Interviewer: What is the target?

Designer: A PemK/MazF family toxin of a type II toxin-antitoxin system, from Candidatus Nitrosotenuis sp. DW1. The site is a largely nonpolar patch of strands and loops bordered by acidic residues. All structures and binding outcomes here are computed, not measured.

Interviewer: The target sequence is MKKRVPKFEIRFEPGTIVHVSGGKFPGQEEQDHFYLIISEYSKIPANDTFICLPITSWESDDPFMIKINYNDLERGNLRKPSQVICDNIFTFLKEDVDSEKDKVTPIFYSKVTKLLKEKILKI

The starting design, a 94-residue minibinder, is MSRLRQLAIRLRLLIRSGNVDDDALIRLLEEFREALEEYRKKGGNKDAKKALRYLDKFSEYIQRARRSPSSRRKRRFYYAENYFFFYMYRLLRQ

Structure prediction before any mutation:
């Protein structure tokens, strides 16, 4: 099926926050479907997927969650207190994304990659 | 648990290769099933039970996606993969 050109070009690059439409997703069944992109390869238009981490409005002391503060966002477009769930690594089709919501600052993104490297991938 | 972690690493590497040998993938999924069943029986762990359910769906959709790739089949494949790994990572955190 031929992909339609969106009104706004979505940046499928690390640090971008997107809204994924459609059915239920693991751990997000009753949440807004926002995700933080962490894949570099998805910058290339020919690649049709991206890898991401879910964003939730849950309040938790979970050591694998990182709170997103207003100053961690380039646009400030998250309306609720939010956390990135860093140990839930998902793959989605780019065509299932309906909007680009925001982008995290480089400093915040570094917190995410540090946790991924040290505590989840253990490299 | 070490066995489950090694199997999860192997599966991620195999999928990322993009050149999925059917026999290698099927055998790896069978090893996964055996390991999860042993773990589930020892403790009745609900995450292991969920992981087993989505392993079955993942296995089913591998055939569908490879025979006739479409956006719908790719989506179902990644959906099943996402659920399987979600419960696997929860199990491995323990």

Each step mutates the working design, the best so far. How does a variant with R75K, Y89W and R93I bind compared with the start?

Designer: It is predicted to bind more weakly, so the start stays. On the binder's fourth helix, Arg75 forms salt bridges with target Glu95 and Asp96, Arg93 pairs with target Asp62 and Asp87, and Tyr89 grazes Asp87. Lysine is shorter and isoleucine uncharged, which may undermine both anchors, but the variant has no reliable pose to inspect.

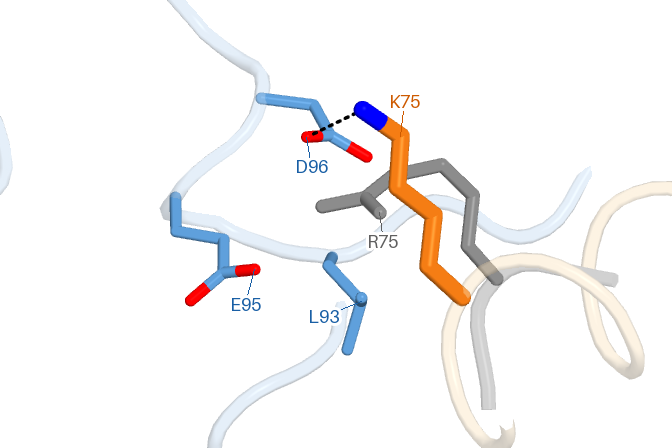
R75K near target Leu93, Glu95 and Asp96, with the old side chain gray, the new one orange and target residues blue. These views use one predicted model apiece and draw its polar contacts as dashes; the text counts only contacts that most of the models share.

Interviewer: How would binding shift with Y79F and Y89F?

Designer: It would probably strengthen, and both carry forward. Without its hydroxyl, binder residue 89 trades a glancing contact with target Asp87 for packing against Ile120, a plausible fit for a nonpolar ring. Residue 79, on the same helix, loses its contact with target Phe25.

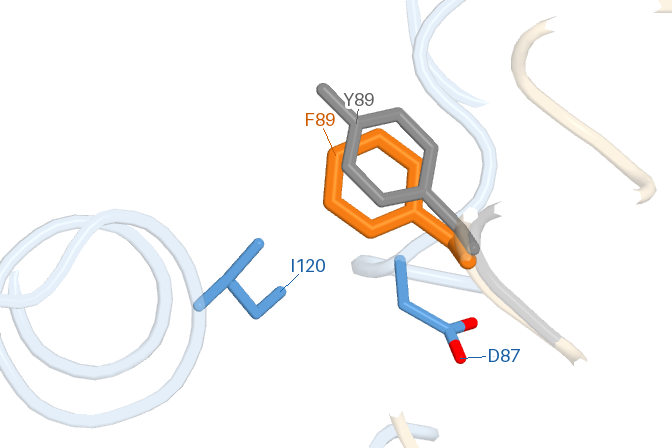
Y89F with target Asp87 and Ile120.

Interviewer: Will the target be bound less tightly after R16H, F79R and Y83A?

Designer: No, more tightly in the prediction, so this becomes the working design. His16, on the binder's first helix, rests against target Ile51 as arginine did. Arg79 adds a hydrogen bond to the target's Gly22 backbone, which phenylalanine's side chain cannot make, while Ala83 gives up most of the packing on target Pro26. The new bond may help, though no mutation is isolated.

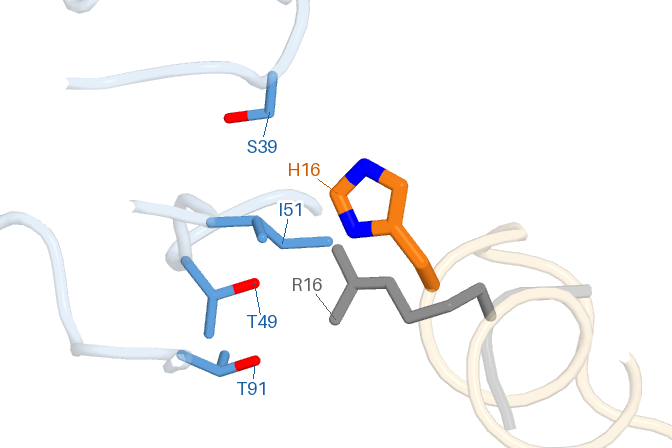
R16H with target Ser39, Thr49, Ile51 and Thr91.

Interviewer: How does the E81K and N82Y variant compare?

Designer: Its predicted binding is far weaker, and it is discarded. Binder Glu81 only brushes target Thr91, but Asn82 hydrogen-bonds to that residue's backbone and lies against Phe90. A bulky tyrosine probably cannot reproduce the amide's fit along the strand, although no dependable pose emerges to show it.

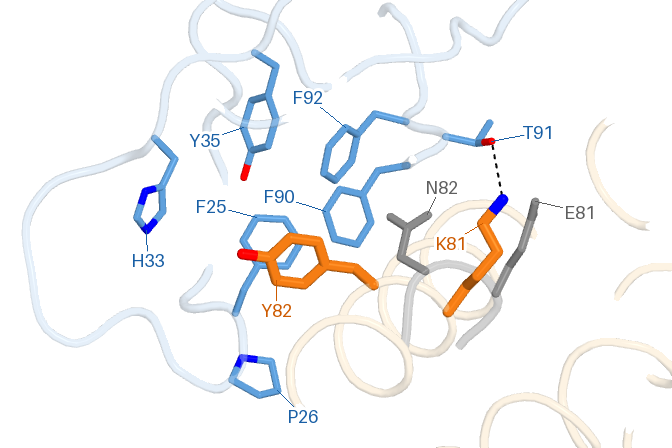
N82Y and E81K with target residues including Phe90, Thr91 and Phe92.

Interviewer: What would R75Q and R79E do to binding?

Designer: It would likely weaken, so both arginines stay. Neutral Gln75 loses the salt bridges to target Glu95 and Asp96 and most of the contact with Leu93. Glu79 cannot donate the hydrogen bond to target Gly22. A new bond from binder Glu81 to target Thr91 apparently fails to compensate.

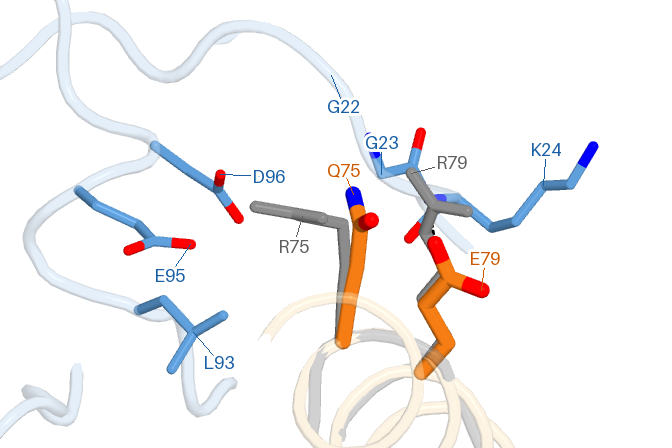
R75Q and R79E with target residues including Gly22, Leu93, Glu95 and Asp96.

Interviewer: Is the target held less tightly after S71W and R75L?

Designer: Yes, far less tightly by prediction, and neither is kept. Binder Ser71 hydrogen-bonds to target Glu95, alongside Arg75's salt bridges. Two hydrophobic side chains seem poor partners for that acidic edge, but the model cannot place this variant with confidence.

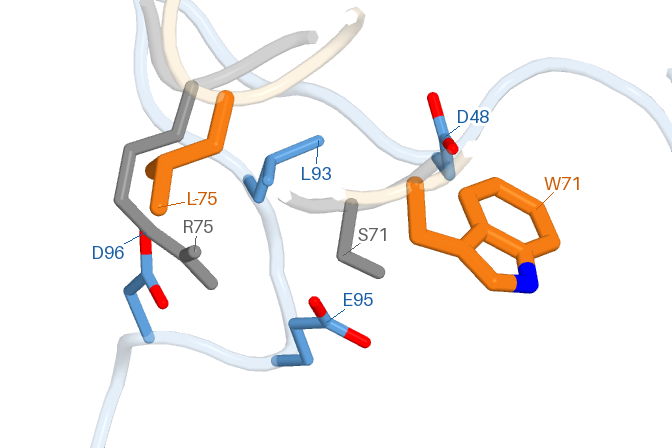
R75L and S71W with target Asp48, Leu93, Glu95 and Asp96.

Interviewer: How does the variant with R5Y and Y78F compare?

Designer: It is modelled to bind more weakly and is dropped. Tyr5, on the first helix, settles against target Ile123, giving up arginine's hydrogen bond to the Ile120 backbone. Phe78, on the fourth, keeps target Thr49 and Thr91 but loses Leu93. Binder His16 and Phe89 also lose packing, so the cost may be spread out.

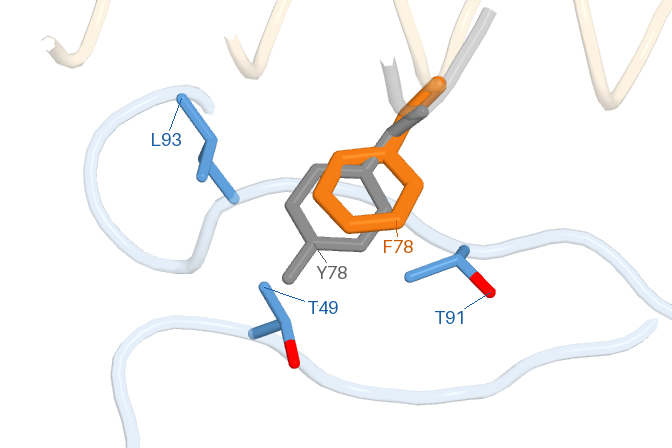
Y78F with target Thr49, Thr91 and Leu93.

Interviewer: How would binding respond to R5Q, R12W and R93V?

Designer: It would probably not shift much, and the working design stands. Gln5 loses the bond to target Ile120 but relieves a like-charge approach to Lys122. Trp12 exchanges hydrogen bonds with target Ile89 and Thr91 for added packing on Ile51. Val93 keeps target Phe64 without the salt bridges. Gains and losses may cancel.

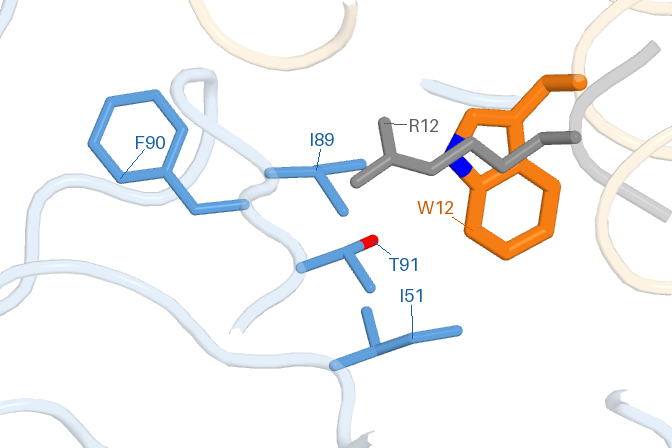
R12W with target Ile51, Ile89, Phe90 and Thr91.

Interviewer: Will binding be looser after R75M and Y87L?

Designer: Yes, much looser in the prediction, with no trustworthy pose, so both are rejected. Methionine is long like arginine but cannot form salt bridges with target Glu95 and Asp96. Binder Tyr87 has no consistent target contact beforehand, so suspicion falls mainly on position 75.

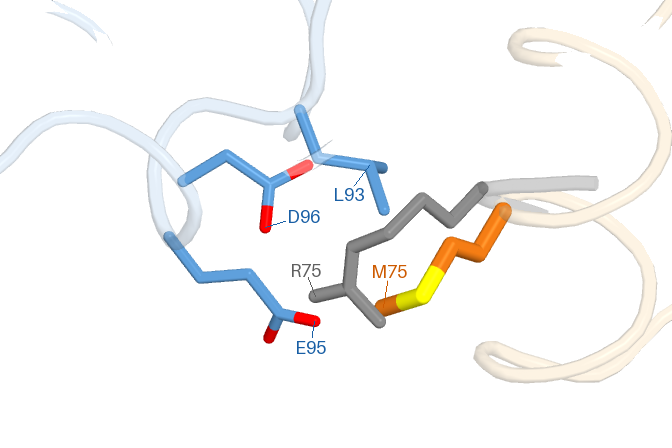
R75M with target Leu93, Glu95 and Asp96.

Interviewer: How does a variant with R5A, E81H and F89Y bind?

Designer: About as the working design does, by prediction, and it is not adopted. Ala5 loses the bond to target Ile120 along with the charge near Lys122. His81 skims target Thr91, as glutamate did. Tyr89 gives up packing on target Ile89 and Ile120, just grazing Asp87 and Ile123. The contacts do not explain why these losses cost so little.

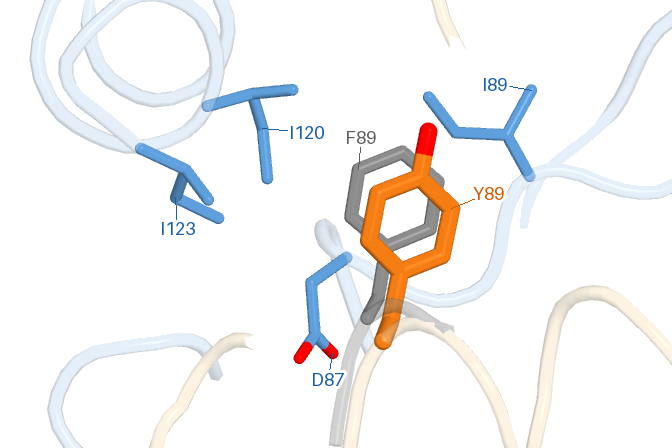
F89Y with target Asp87, Ile89, Ile120 and Ile123.

Interviewer: Which way would K74A and F86H move binding?

Designer: It would likely weaken, so neither is retained. Ala74 lies against target Asn47, without lysine's salt bridge to Asp48 or contact with Leu93. The more polar His86 leaves target Pro26 and Asn88 for Phe25. The binder shifts, pairing Arg79 with target Asp96 but losing packing on Ile120 and Phe64, which suggests the original residues help position the helix.

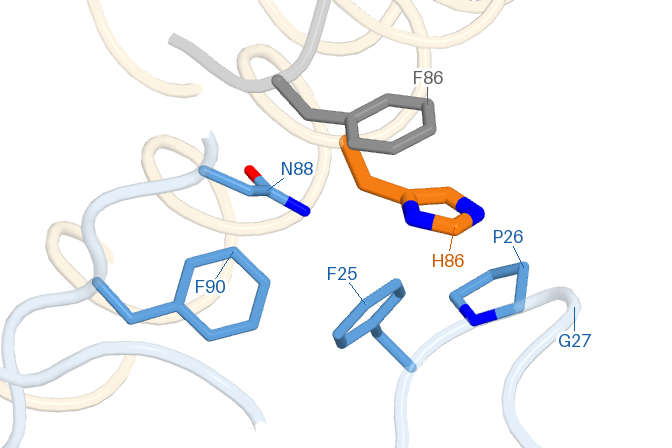
F86H with target residues including Phe25, Pro26 and Asn88.

Interviewer: Will the target be bound less tightly after E30K and Y78L?

Designer: No, it is expected to be bound more tightly, and both carry forward. Leu78 keeps target Thr91 and Leu93 and swaps Thr49 for Phe92, so a branched side chain may sit better on this strand. Binder Phe89 also gains contact with target Asp87. Residue 30, on the second helix, makes no lasting contact either way, though its charge reversal could contribute.

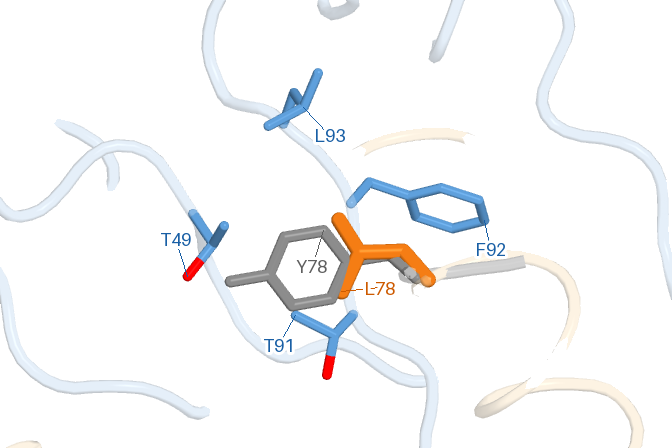
Y78L with target Thr49, Thr91, Phe92 and Leu93.

Interviewer: How does the R12L, E60K and M88V variant compare?

Designer: It is predicted to bind more tightly and becomes the working design. Leu12 loses arginine's contact with target Ile89, while positions 60 and 88, on the third and fourth helices, stay off the interface. The benefit looks indirect: binder Arg5 and Phe89 now reach target Leu121, and Phe89 trades target Asp87 for Ile89.

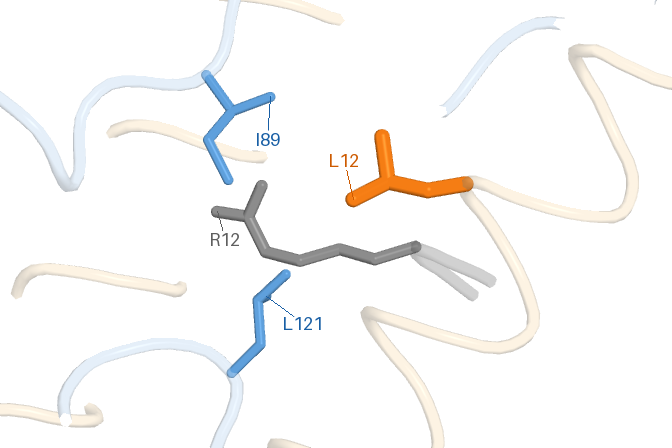
R12L with target Ile89 and Leu121.

Interviewer: How would binding change with R5Y and R90K?

Designer: It would probably weaken, so both are set aside. Tyr5 hydrogen-bonds to the backbone of target Lys119 as well as Ile120, but both it and binder Phe89 lose target Leu121. That packing may matter more than the added bond. Binder residue 90 has no regular target contact in either form.

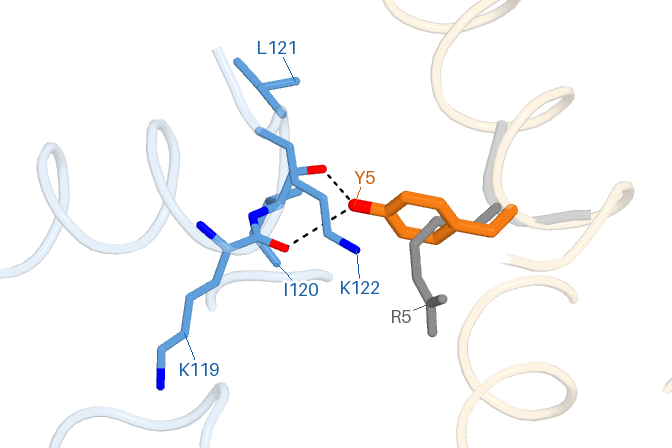
R5Y with target Lys119, Ile120, Leu121 and Lys122, the old binder laid onto the new pose.

Interviewer: Does the grip loosen after K74W, L78Y and R79E?

Designer: No, predicted binding is about equal, and the working design stays. Trp74 exchanges the salt bridge with target Asp48 for packing on Pro45 and Asn47. Tyr78 loses target Phe92 but adds Ile44 and Thr49. Residue 79 only brushes the target's loop around Gly23, before and after. Broader aromatic contact may offset the lost charge pair.

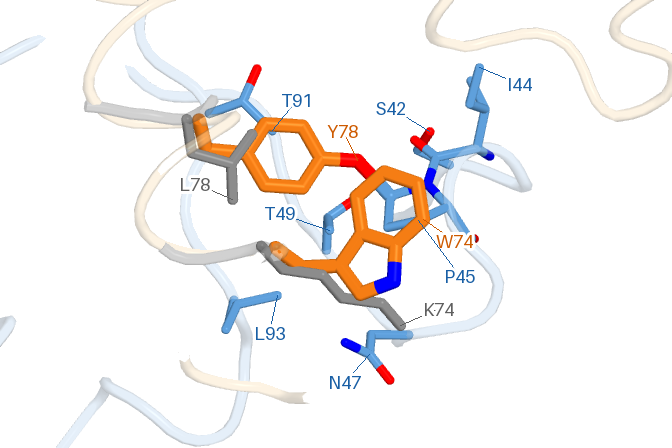
L78Y and K74W with target residues including Ile44, Pro45, Asn47 and Thr49.

Interviewer: How does the variant with I62V and R90K bind?

Designer: Much like the working design, according to the prediction, so it is not taken up. Both mutations are conservative, and neither binder position, on the third and fourth helices, keeps contact with the target before or after.

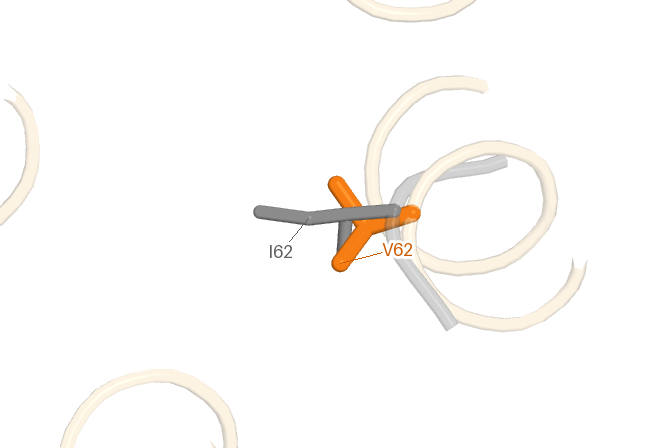
I62V, with no target residue close enough to be drawn.

Interviewer: Which design is best overall?

Designer: The one carrying R12L, R16H, E30K, E60K, Y78L, Y79R, Y83A, M88V and Y89F. It is predicted to bind far better than the start, with a confidently modelled interface. Its sequence is MSRLRQLAIRLLLLIHSGNVDDDALIRLLKEFREALEEYRKKGGNKDAKKALRYLDKFSKYIQRARRSPSSRRKRRFLRAENAFFFYVFRLLRQ

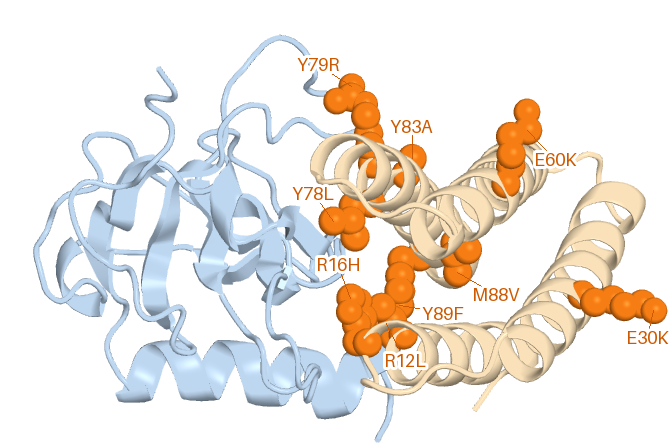
The final complex, with the target pale blue, the binder pale orange and side chains that differ from the start as orange spheres.

Interviewer: What does this target want from a binder?

Designer: The predictions favor a helix with a nonpolar middle and charged ends. Binder Leu78 covers target Thr91 through Leu93, Phe86 meets Pro26 and Phe90, and Phe89 meets Ile89, Ile120 and Leu121. Among these, binder Asn82's small amide bonds to the target's Thr91 backbone. At one end, binder Ser71 and Arg75 engage target Glu95 and Asp96, and Lys74 pairs with Asp48. At the other, binder Arg93 pairs with target Asp62 and Asp87, though it and Lys74 appear replaceable in some combinations. From the first helix, Arg5 and Ile9 add packing on target Leu121, and His16 on Ile51.

The predictions most consistently disfavor replacing Arg75, even with lysine. They also discourage bulk at binder position 82, tyrosine at 5, and alanine at 74 with histidine at 86. Each of these comes with other mutations, so its individual cost remains an inference.